# Substitutions in a minibinder against CcgAII

The target is the CcgAII protein of Enterobacterales, or possibly one domain of it. The site considered here combines helices with cysteine-containing loops and presents a mix of acidic, polar and nonpolar side chains.

Target sequence: MLEHKFKTVRELKDALNECPDDAEIDISELPNNISRHGLTTVFDGKKVLICEYHDYEIINKYRNIFSELSKTEQSRCGCVYEMYQRNLSTAIDGYLSELTQEDKRKVIQLARAEFDYISPEEITEAIRQNQEDGYCSHGLDPNCCPLGCGDI

The binder is a helical minibinder of 70 residues that begins with no reliably modelled position on the target.

Starting sequence: SIGVIQRLERKIGFLERAMAYVQGLYDAEMVSPSRSDSRLKSYLRSYRRLLEKLEEARREHAREMIELAQ

The predicted pose of the binder on its target:
Amino acid sequence: MLEHKFKTVRELKDALNECPDDAEIDISELPNNISRHGLTTVFDGKKVLICEYHDYEIINKYRNIFSELSKTEQSRCGCVYEMYQRNLSTAIDGYLSELTQEDKRKVIQLARAEFDYISPEEITEAIRQNQEDGYCSHGLDPNCCPLGCGDI
Amino acid sequence: SIGVIQRLERKIGFLERAMAYVQGLYDAEMVSPSRSDSRLKSYLRSYRRLLEKLEEARREHAREMIELAQ
Repeated sequence: MLEHKFKTVRELKDALNECPDDAEIDISELPNNISRHGLTTVFDGKKVLICEYHDYEIINKYRNIFSELSKTEQSRCGCVYEMYQRNLSTAIDGYLSELTQEDKRKVIQLARAEFDYISPEEITEAIRQNQEDGYCSHGLDPNCCPLGCGDI
Repeated sequence: SIGVIQRLERKIGFLERAMAYVQGLYDAEMVSPSRSDSRLKSYLRSYRRLLEKLEEARREHAREMIELAQ
């Protein structure tokens, strides 16, 4: 990834000069006012993304954090996707609580797009649906559940 | 899209491990055969459905790549 902050036309030209002329351009959500944190280009070898540097920094930070959480939960949950998704989503909720409302909105978009995130309300509904279908809260026969749901 | 494919592959991986786990319990006589058989049949239906969705997602992605090359 090649990344260049810019605030001026000259800086933008310099950043774009490092990219092929036929690179596609994508633009993330930009404020109506001039950003206090500046803008950045991000080139991934095919596309140039133009976004606020703060948004790029926040998204990269949380993508890295959530990637490590995902690895941990895949290891812990082994064979139960719903437990993986629920535990990962709950861990993500802990990080969402530390964010401003604007940053939280953007990090939720990341979590839904890349980390199978579901809200606490969606988790409750999924458990209810499993119970209606005759399964434990993890989508398994209670007697076969590796998490011990059949020990009731 | 690549995100959809990745999610489906992840779900399939977990389901494969769940089927192996239940088969292991059955082989060790930890559950009744009738209950284990019913559960494995349910997983096999879900597995086939997920594989079909994955192939559809891969075909959709391939079509998108062809259109972008034009």

Every structure and binding outcome described here is computed rather than measured. Each mutant is made from the running best and compared with it.

## Aspartate in place of Ser46

Ser46 lies in the binder's second helix, and its contacts are unknown because the starting pose is uncertain. In which direction does aspartate here push predicted binding?

Result: Upward, and this mutant becomes the running best. The binder now takes up a defined position, yet Asp46 has no consistent partner on the target, so the contacts do not explain the gain.

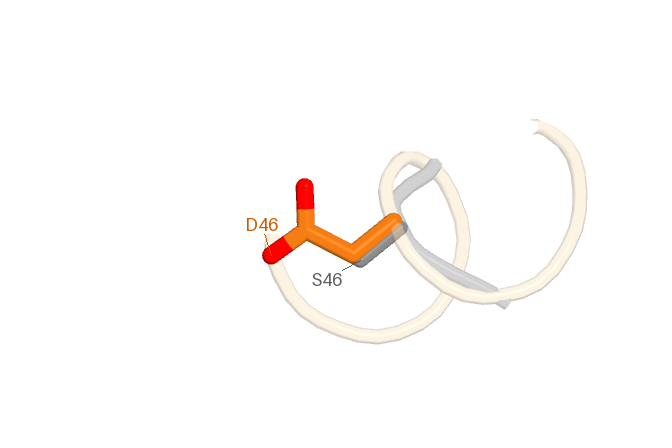
Aspartate (orange) in place of binder Ser46 (gray), with no target residue (blue in the close-ups) near enough to be drawn. Throughout, dashed lines are the polar contacts of just the one model drawn; the discussion ignores those that don't recur across predictions.

## Glutamine in place of Gly3

Gly3, early in the binder's first helix, grazes target Glu114. Does the glutamine mutant retain less predicted affinity than the running best?

Result: Yes, far less, and the binder can no longer be placed with confidence. A long side chain may crowd the target where glycine allows a close approach.

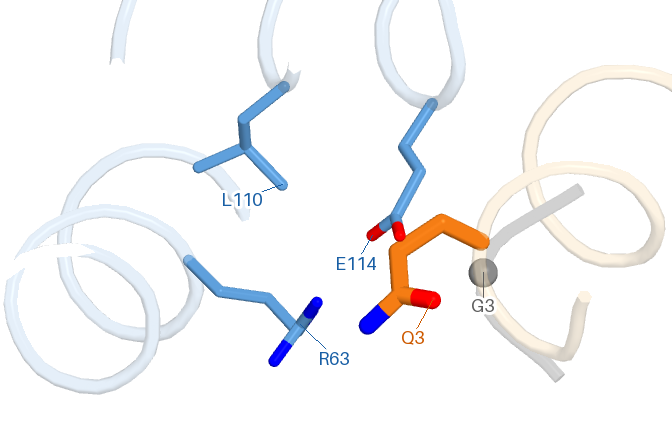
Glutamine in place of binder Gly3, with target Arg63, Leu110 and Glu114.

## Threonine in place of Arg35

Arg35, in the binder's loop, forms a salt bridge with target Asp141 and rests against Asn143. Is predicted binding preserved in the threonine mutant?

Result: Yes, essentially preserved, and the running best keeps Arg35. Thr35 only brushes target Asp141 and Cys144, which suggests that this salt bridge contributes little.

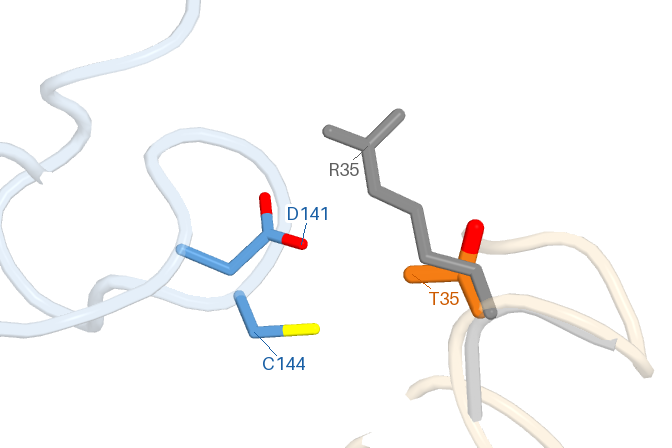
Threonine in place of binder Arg35, with target Asp141 and Cys144.

## Serine in place of Ala18

Ala18, in the binder's first helix, makes light contact with target Cys79. Were the binder to carry serine here, how would it fare relative to the running best?

Result: Worse, by prediction, with no dependable pose. Serine is more polar than alanine and less favorable in a helix, and either property could be costly beside the fairly nonpolar cysteine.

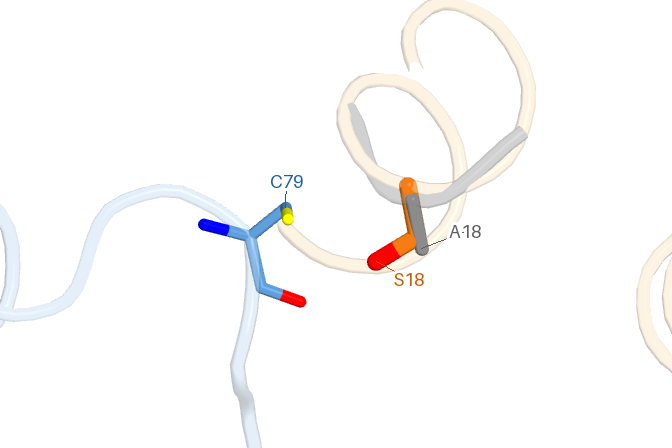
Serine in place of binder Ala18, with target Cys79.

## Methionine in place of Arg10

From the binder's first helix, Arg10 hydrogen-bonds to target Ser70, Tyr84 and the Glu114 backbone, and lies against Gln74 and Phe115. What impact does methionine here have on binding strength?

Result: Computed binding strength decreases, and the binder's placement becomes uncertain. Methionine is long and flexible but has no side-chain hydrogen-bond donor, so arginine's polar tip probably matters here.

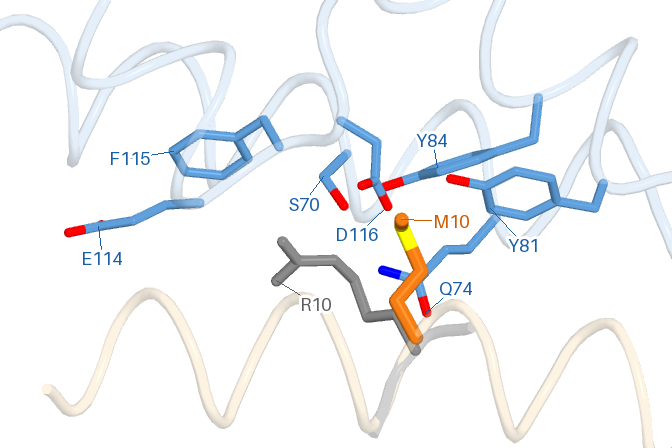
Methionine in place of binder Arg10, with target residues including Ser70, Gln74, Tyr84 and Glu114.

## Glutamine in place of Arg39

Arg39, in the binder's second helix, just reaches target Asp141. Does glutamine here compromise binding relative to the running best?

Result: No, it is a predicted improvement and is carried forward alongside Asp46. Gln39 hydrogen-bonds to the backbone of target Asp141 and sits against Cys144. In this pose, the shorter, neutral amide seems to fit the target loop better.

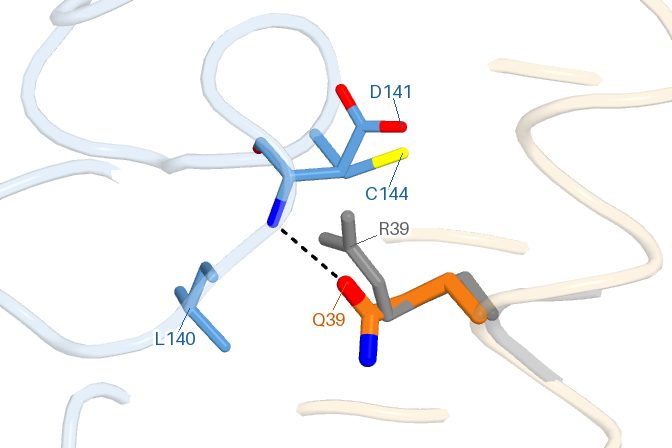
Glutamine in place of binder Arg39, with target Leu140, Asp141 and Cys144.

## Valine in place of Arg7

Arg7, in the binder's first helix, forms a salt bridge with target Asp116, hydrogen-bonds to the Ala113 backbone, and presses against Glu114 and Asp116. In which direction does valine here push predicted binding?

Result: Downward. Val7 keeps only the packing against target Glu114, and binder Arg10 loses its contact with target Phe115. Valine apparently lacks the reach and charge that suit this acidic patch.

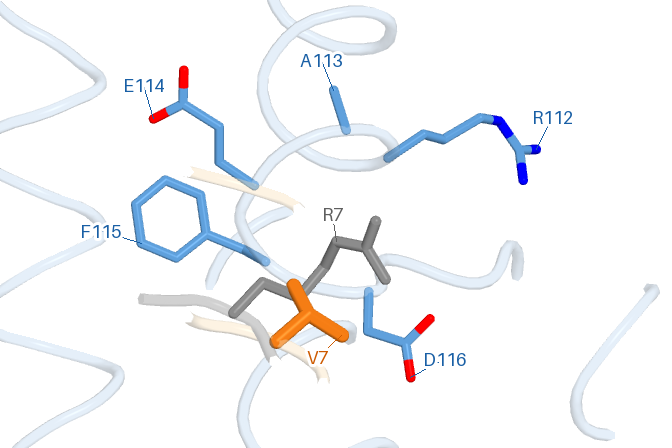
Valine in place of binder Arg7, with target residues Arg112 through Asp116.

## Valine in place of Tyr21

Tyr21, in the binder's first helix, rests on target Cys79 and Pro146. Does the valine mutant retain less predicted affinity than the running best?

Result: Yes, it retains less. Val21 touches the same target residues, so the contacts alone do not account for the drop. A broad ring may cover them better, or branched valine may suit the helix less.

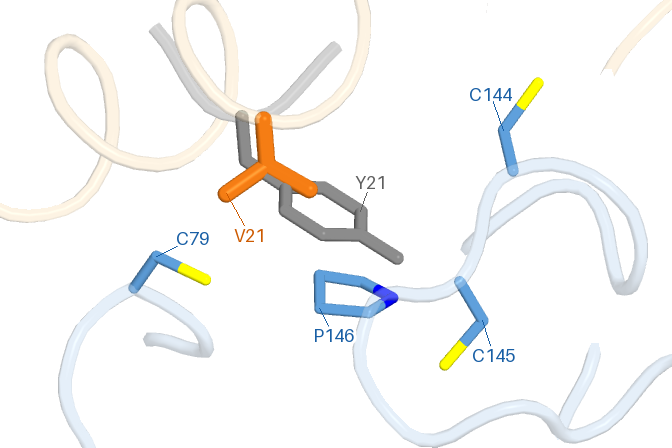
Valine in place of binder Tyr21, with target Cys79, Cys144, Cys145 and Pro146.

## Aspartate in place of Glu67

Glu67, late in the binder's second helix, skims target Gly45 and Lys46. Is predicted binding preserved in the aspartate mutant?

Result: Yes, it is about the same, and Glu67 stays. Asp67 keeps the charge and the same faint contacts, so side-chain length seems unimportant here.

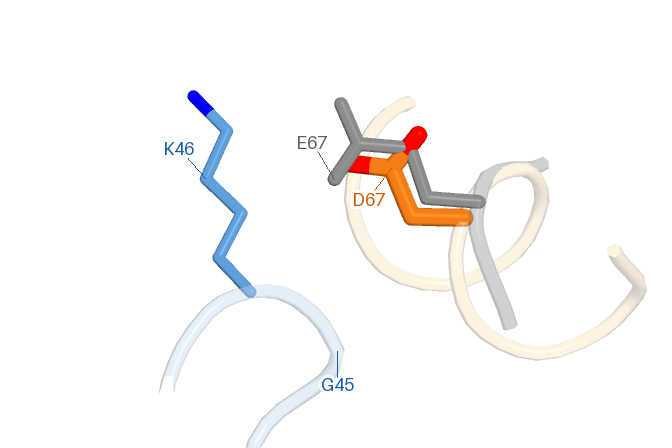
Aspartate in place of binder Glu67, with target Gly45 and Lys46.

## Methionine in place of Tyr43

Tyr43, in the binder's second helix, leans on target Leu140. Were the binder to carry methionine here, how would it fare relative to the running best?

Result: It is expected to fare far better, and it becomes the running best. Met43 settles against target Cys144 and the pose shifts. Binder Ser42 gains packing and a hydrogen bond with target Asp141, and binder Arg7 gains packing against target Ala113. Meanwhile, binder Val22 leaves target Cys144, and binder Arg35 loses its hold on target Asp141 and Asn143. Replacing a rigid ring with a flexible nonpolar chain plausibly lets both helices seat better.

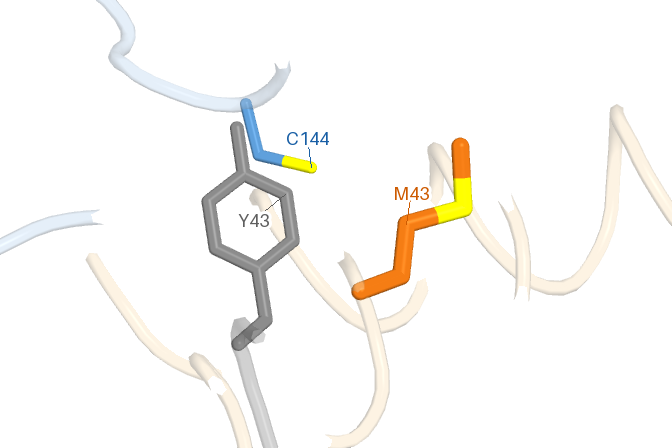
Methionine in place of binder Tyr43, with target Cys144.

## Serine in place of Phe14

Phe14, midway along the binder's first helix, nestles among target Gln74, Cys77, Gly78, Cys79, Val80, Tyr81 and Tyr84. What impact does serine here have on binding strength?

Result: Predicted binding strength falls sharply, and no trustworthy pose remains. A small polar side chain would presumably leave this largely nonpolar pocket unfilled, removing a central anchor.

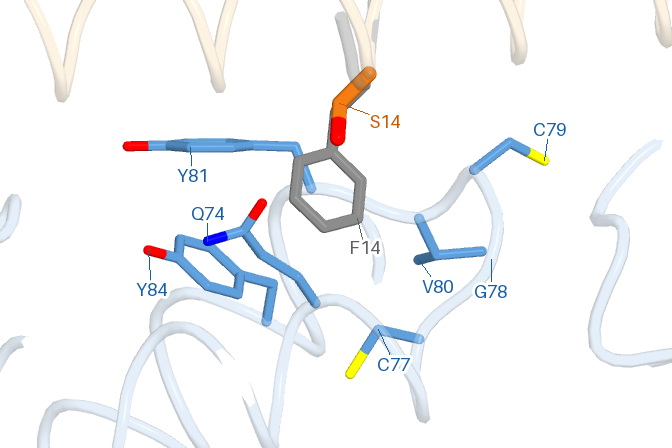
Serine in place of binder Phe14, with target Gln74, Cys77 through Tyr81, and Tyr84.

## Tyrosine in place of Ala18

In the running best, Ala18 of the first helix now sits against target Cys79. Does tyrosine here compromise predicted binding?

Result: Yes, severely. Tyr18 contacts target Cys79, Leu140 and Cys144 and hydrogen-bonds to the Cys144 backbone. The pose shifts, bringing binder Tyr21 onto target Cys144 and Cys145 and restoring the salt bridge between binder Arg35 and target Asp141. However, binder Ser42 loses target Asp141, and binder Met43 loses target Cys144. The bulky ring probably displaces the second helix, at a cost that the new contacts cannot repay.

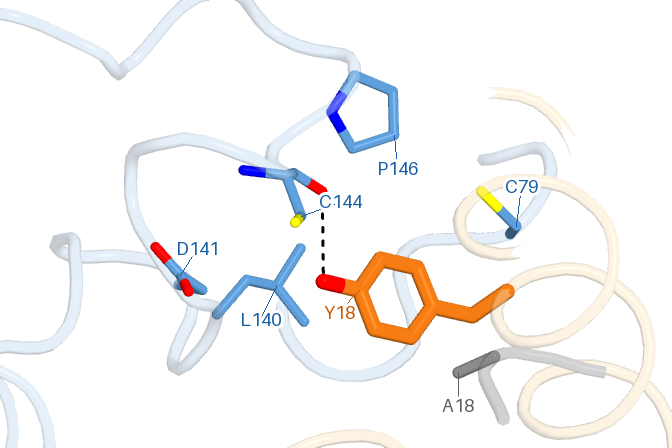
Tyrosine in place of binder Ala18, with target Cys79, Leu140, Asp141, Cys144 and Pro146.

## Arginine in place of Ser42

Ser42, in the binder's second helix, touches target Asp141 and hydrogen-bonds to it. In which direction does arginine here push predicted binding?

Result: Neither way to any clear degree, and Ser42 stays. Arg42 lies against target Asp141 and forms a salt bridge with it. Binder Tyr21 gains a hydrogen bond to the backbone of target Cys144, while binder Met43 loses contact with that cysteine. The gains and losses may cancel.

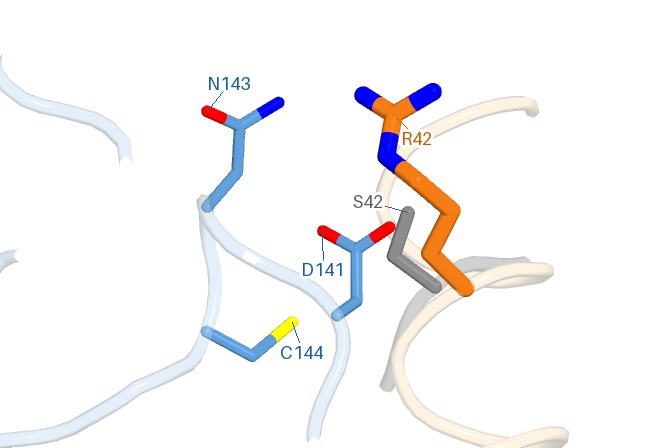
Arginine in place of binder Ser42, with target Asp141, Asn143 and Cys144.

## Arginine in place of Gln39

Gln39, in the binder's second helix, now only grazes target Asn143 and Cys144. Does a mutant with the original arginine restored retain less predicted affinity than the running best?

Result: No, it retains about the same, and Gln39 is kept. Arg39 makes no lasting contact with the target. Glutamine's earlier advantage seems to depend on the pose the binder adopts without Met43.

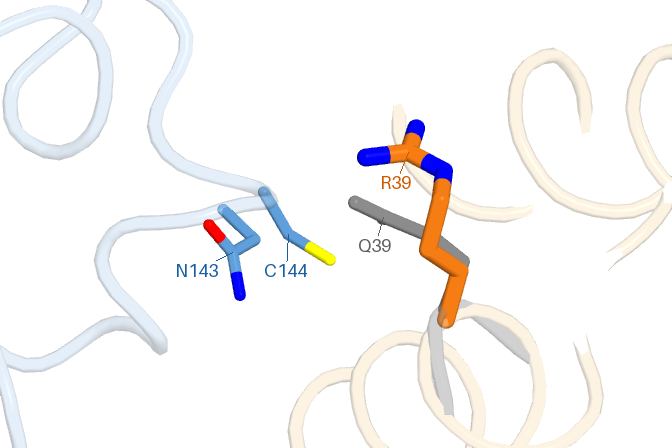
Arginine in place of binder Gln39, with target Asn143 and Cys144.

## Leucine in place of Arg7

Arg7 of the binder's first helix now lies against target Ala113, Glu114 and Asp116, keeping its backbone hydrogen bond and salt bridge. Is predicted binding preserved in the leucine mutant?

Result: No, it is greatly reduced, and the binder has no clear placement. Leucine suits a helix better than valine does, so their shared lack of charge and side-chain hydrogen bonding is the likelier cause of both losses.

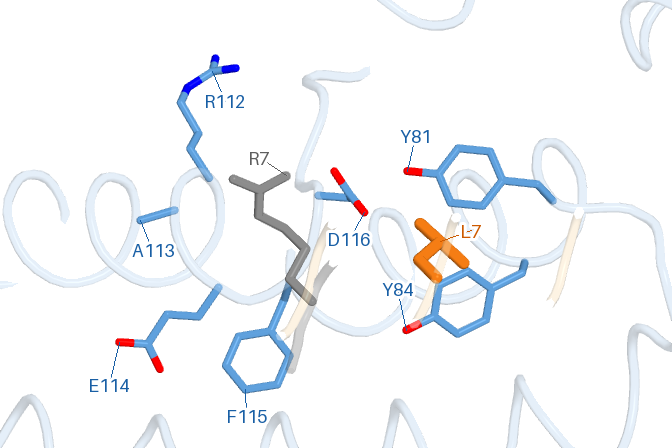
Leucine in place of binder Arg7, with target Tyr81, Tyr84 and Arg112 through Asp116.

## Isoleucine in place of Val4

Val4, early in the binder's first helix, rests on target Ala113. Were the binder to carry isoleucine here, how would it fare relative to the running best?

Result: It is predicted to be on par, and Val4 stays. Ile4 lightly touches target Ala113 and Glu114, so this edge appears to tolerate a slightly larger side chain without benefiting from it.

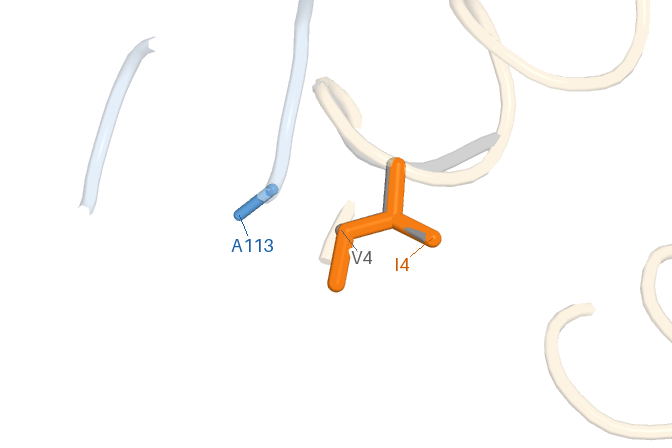
Isoleucine in place of binder Val4, with target Ala113.

## The overall best design

The overall best carries aspartate in place of Ser46, glutamine in place of Arg39 and methionine in place of Tyr43. It is predicted to bind far better than the starting design, through a confidently modelled interface.

Final sequence: SIGVIQRLERKIGFLERAMAYVQGLYDAEMVSPSRSDSQLKSMLRDYRRLLEKLEEARREHAREMIELAQ

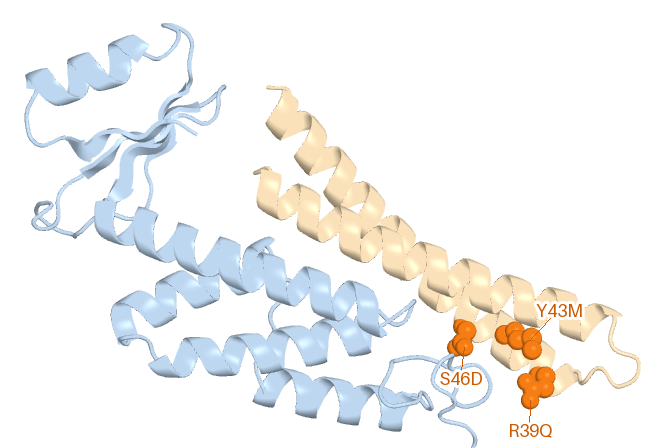
The whole final complex, with the target in pale blue, the binder in pale orange and the side chains that differ from the start as orange spheres.

## What this target wants from a binder

On the binder's first helix, the predictions favor a large nonpolar ring at position 14, filling the pocket beside target Tyr81 and Tyr84. They favor arginine at position 7 for target Asp116 and the Ala113 backbone, and at position 10 for target Ser70, Tyr84 and the Glu114 backbone. Among the residues tried, they prefer glycine at 3, alanine at 18 and tyrosine at 21.

On the second helix, they favor flexible, nonpolar methionine at position 43 against target Cys144. They also favor aspartate at 46, which in the final model touches target Leu140 and Asp141 and hydrogen-bonds to the latter's backbone. Either serine or arginine at 42 can engage target Asp141. Other modelled contacts remain untested by substitution, including salt bridges from binder Arg45 and Lys53 to target Asp141 and Glu82 respectively, hydrogen bonds from binder Arg49 to target Asn130 and the Gly139 backbone, and binder Leu50 against target Leu140.

Binder positions 4, 35 and 67 tolerate the substitutions tried, as does 39 once Met43 is present. The predictions argue against making the arginines at 7 and 10 nonpolar, shrinking the rings at 14 and 21, or putting larger or more polar side chains at 3 and 18.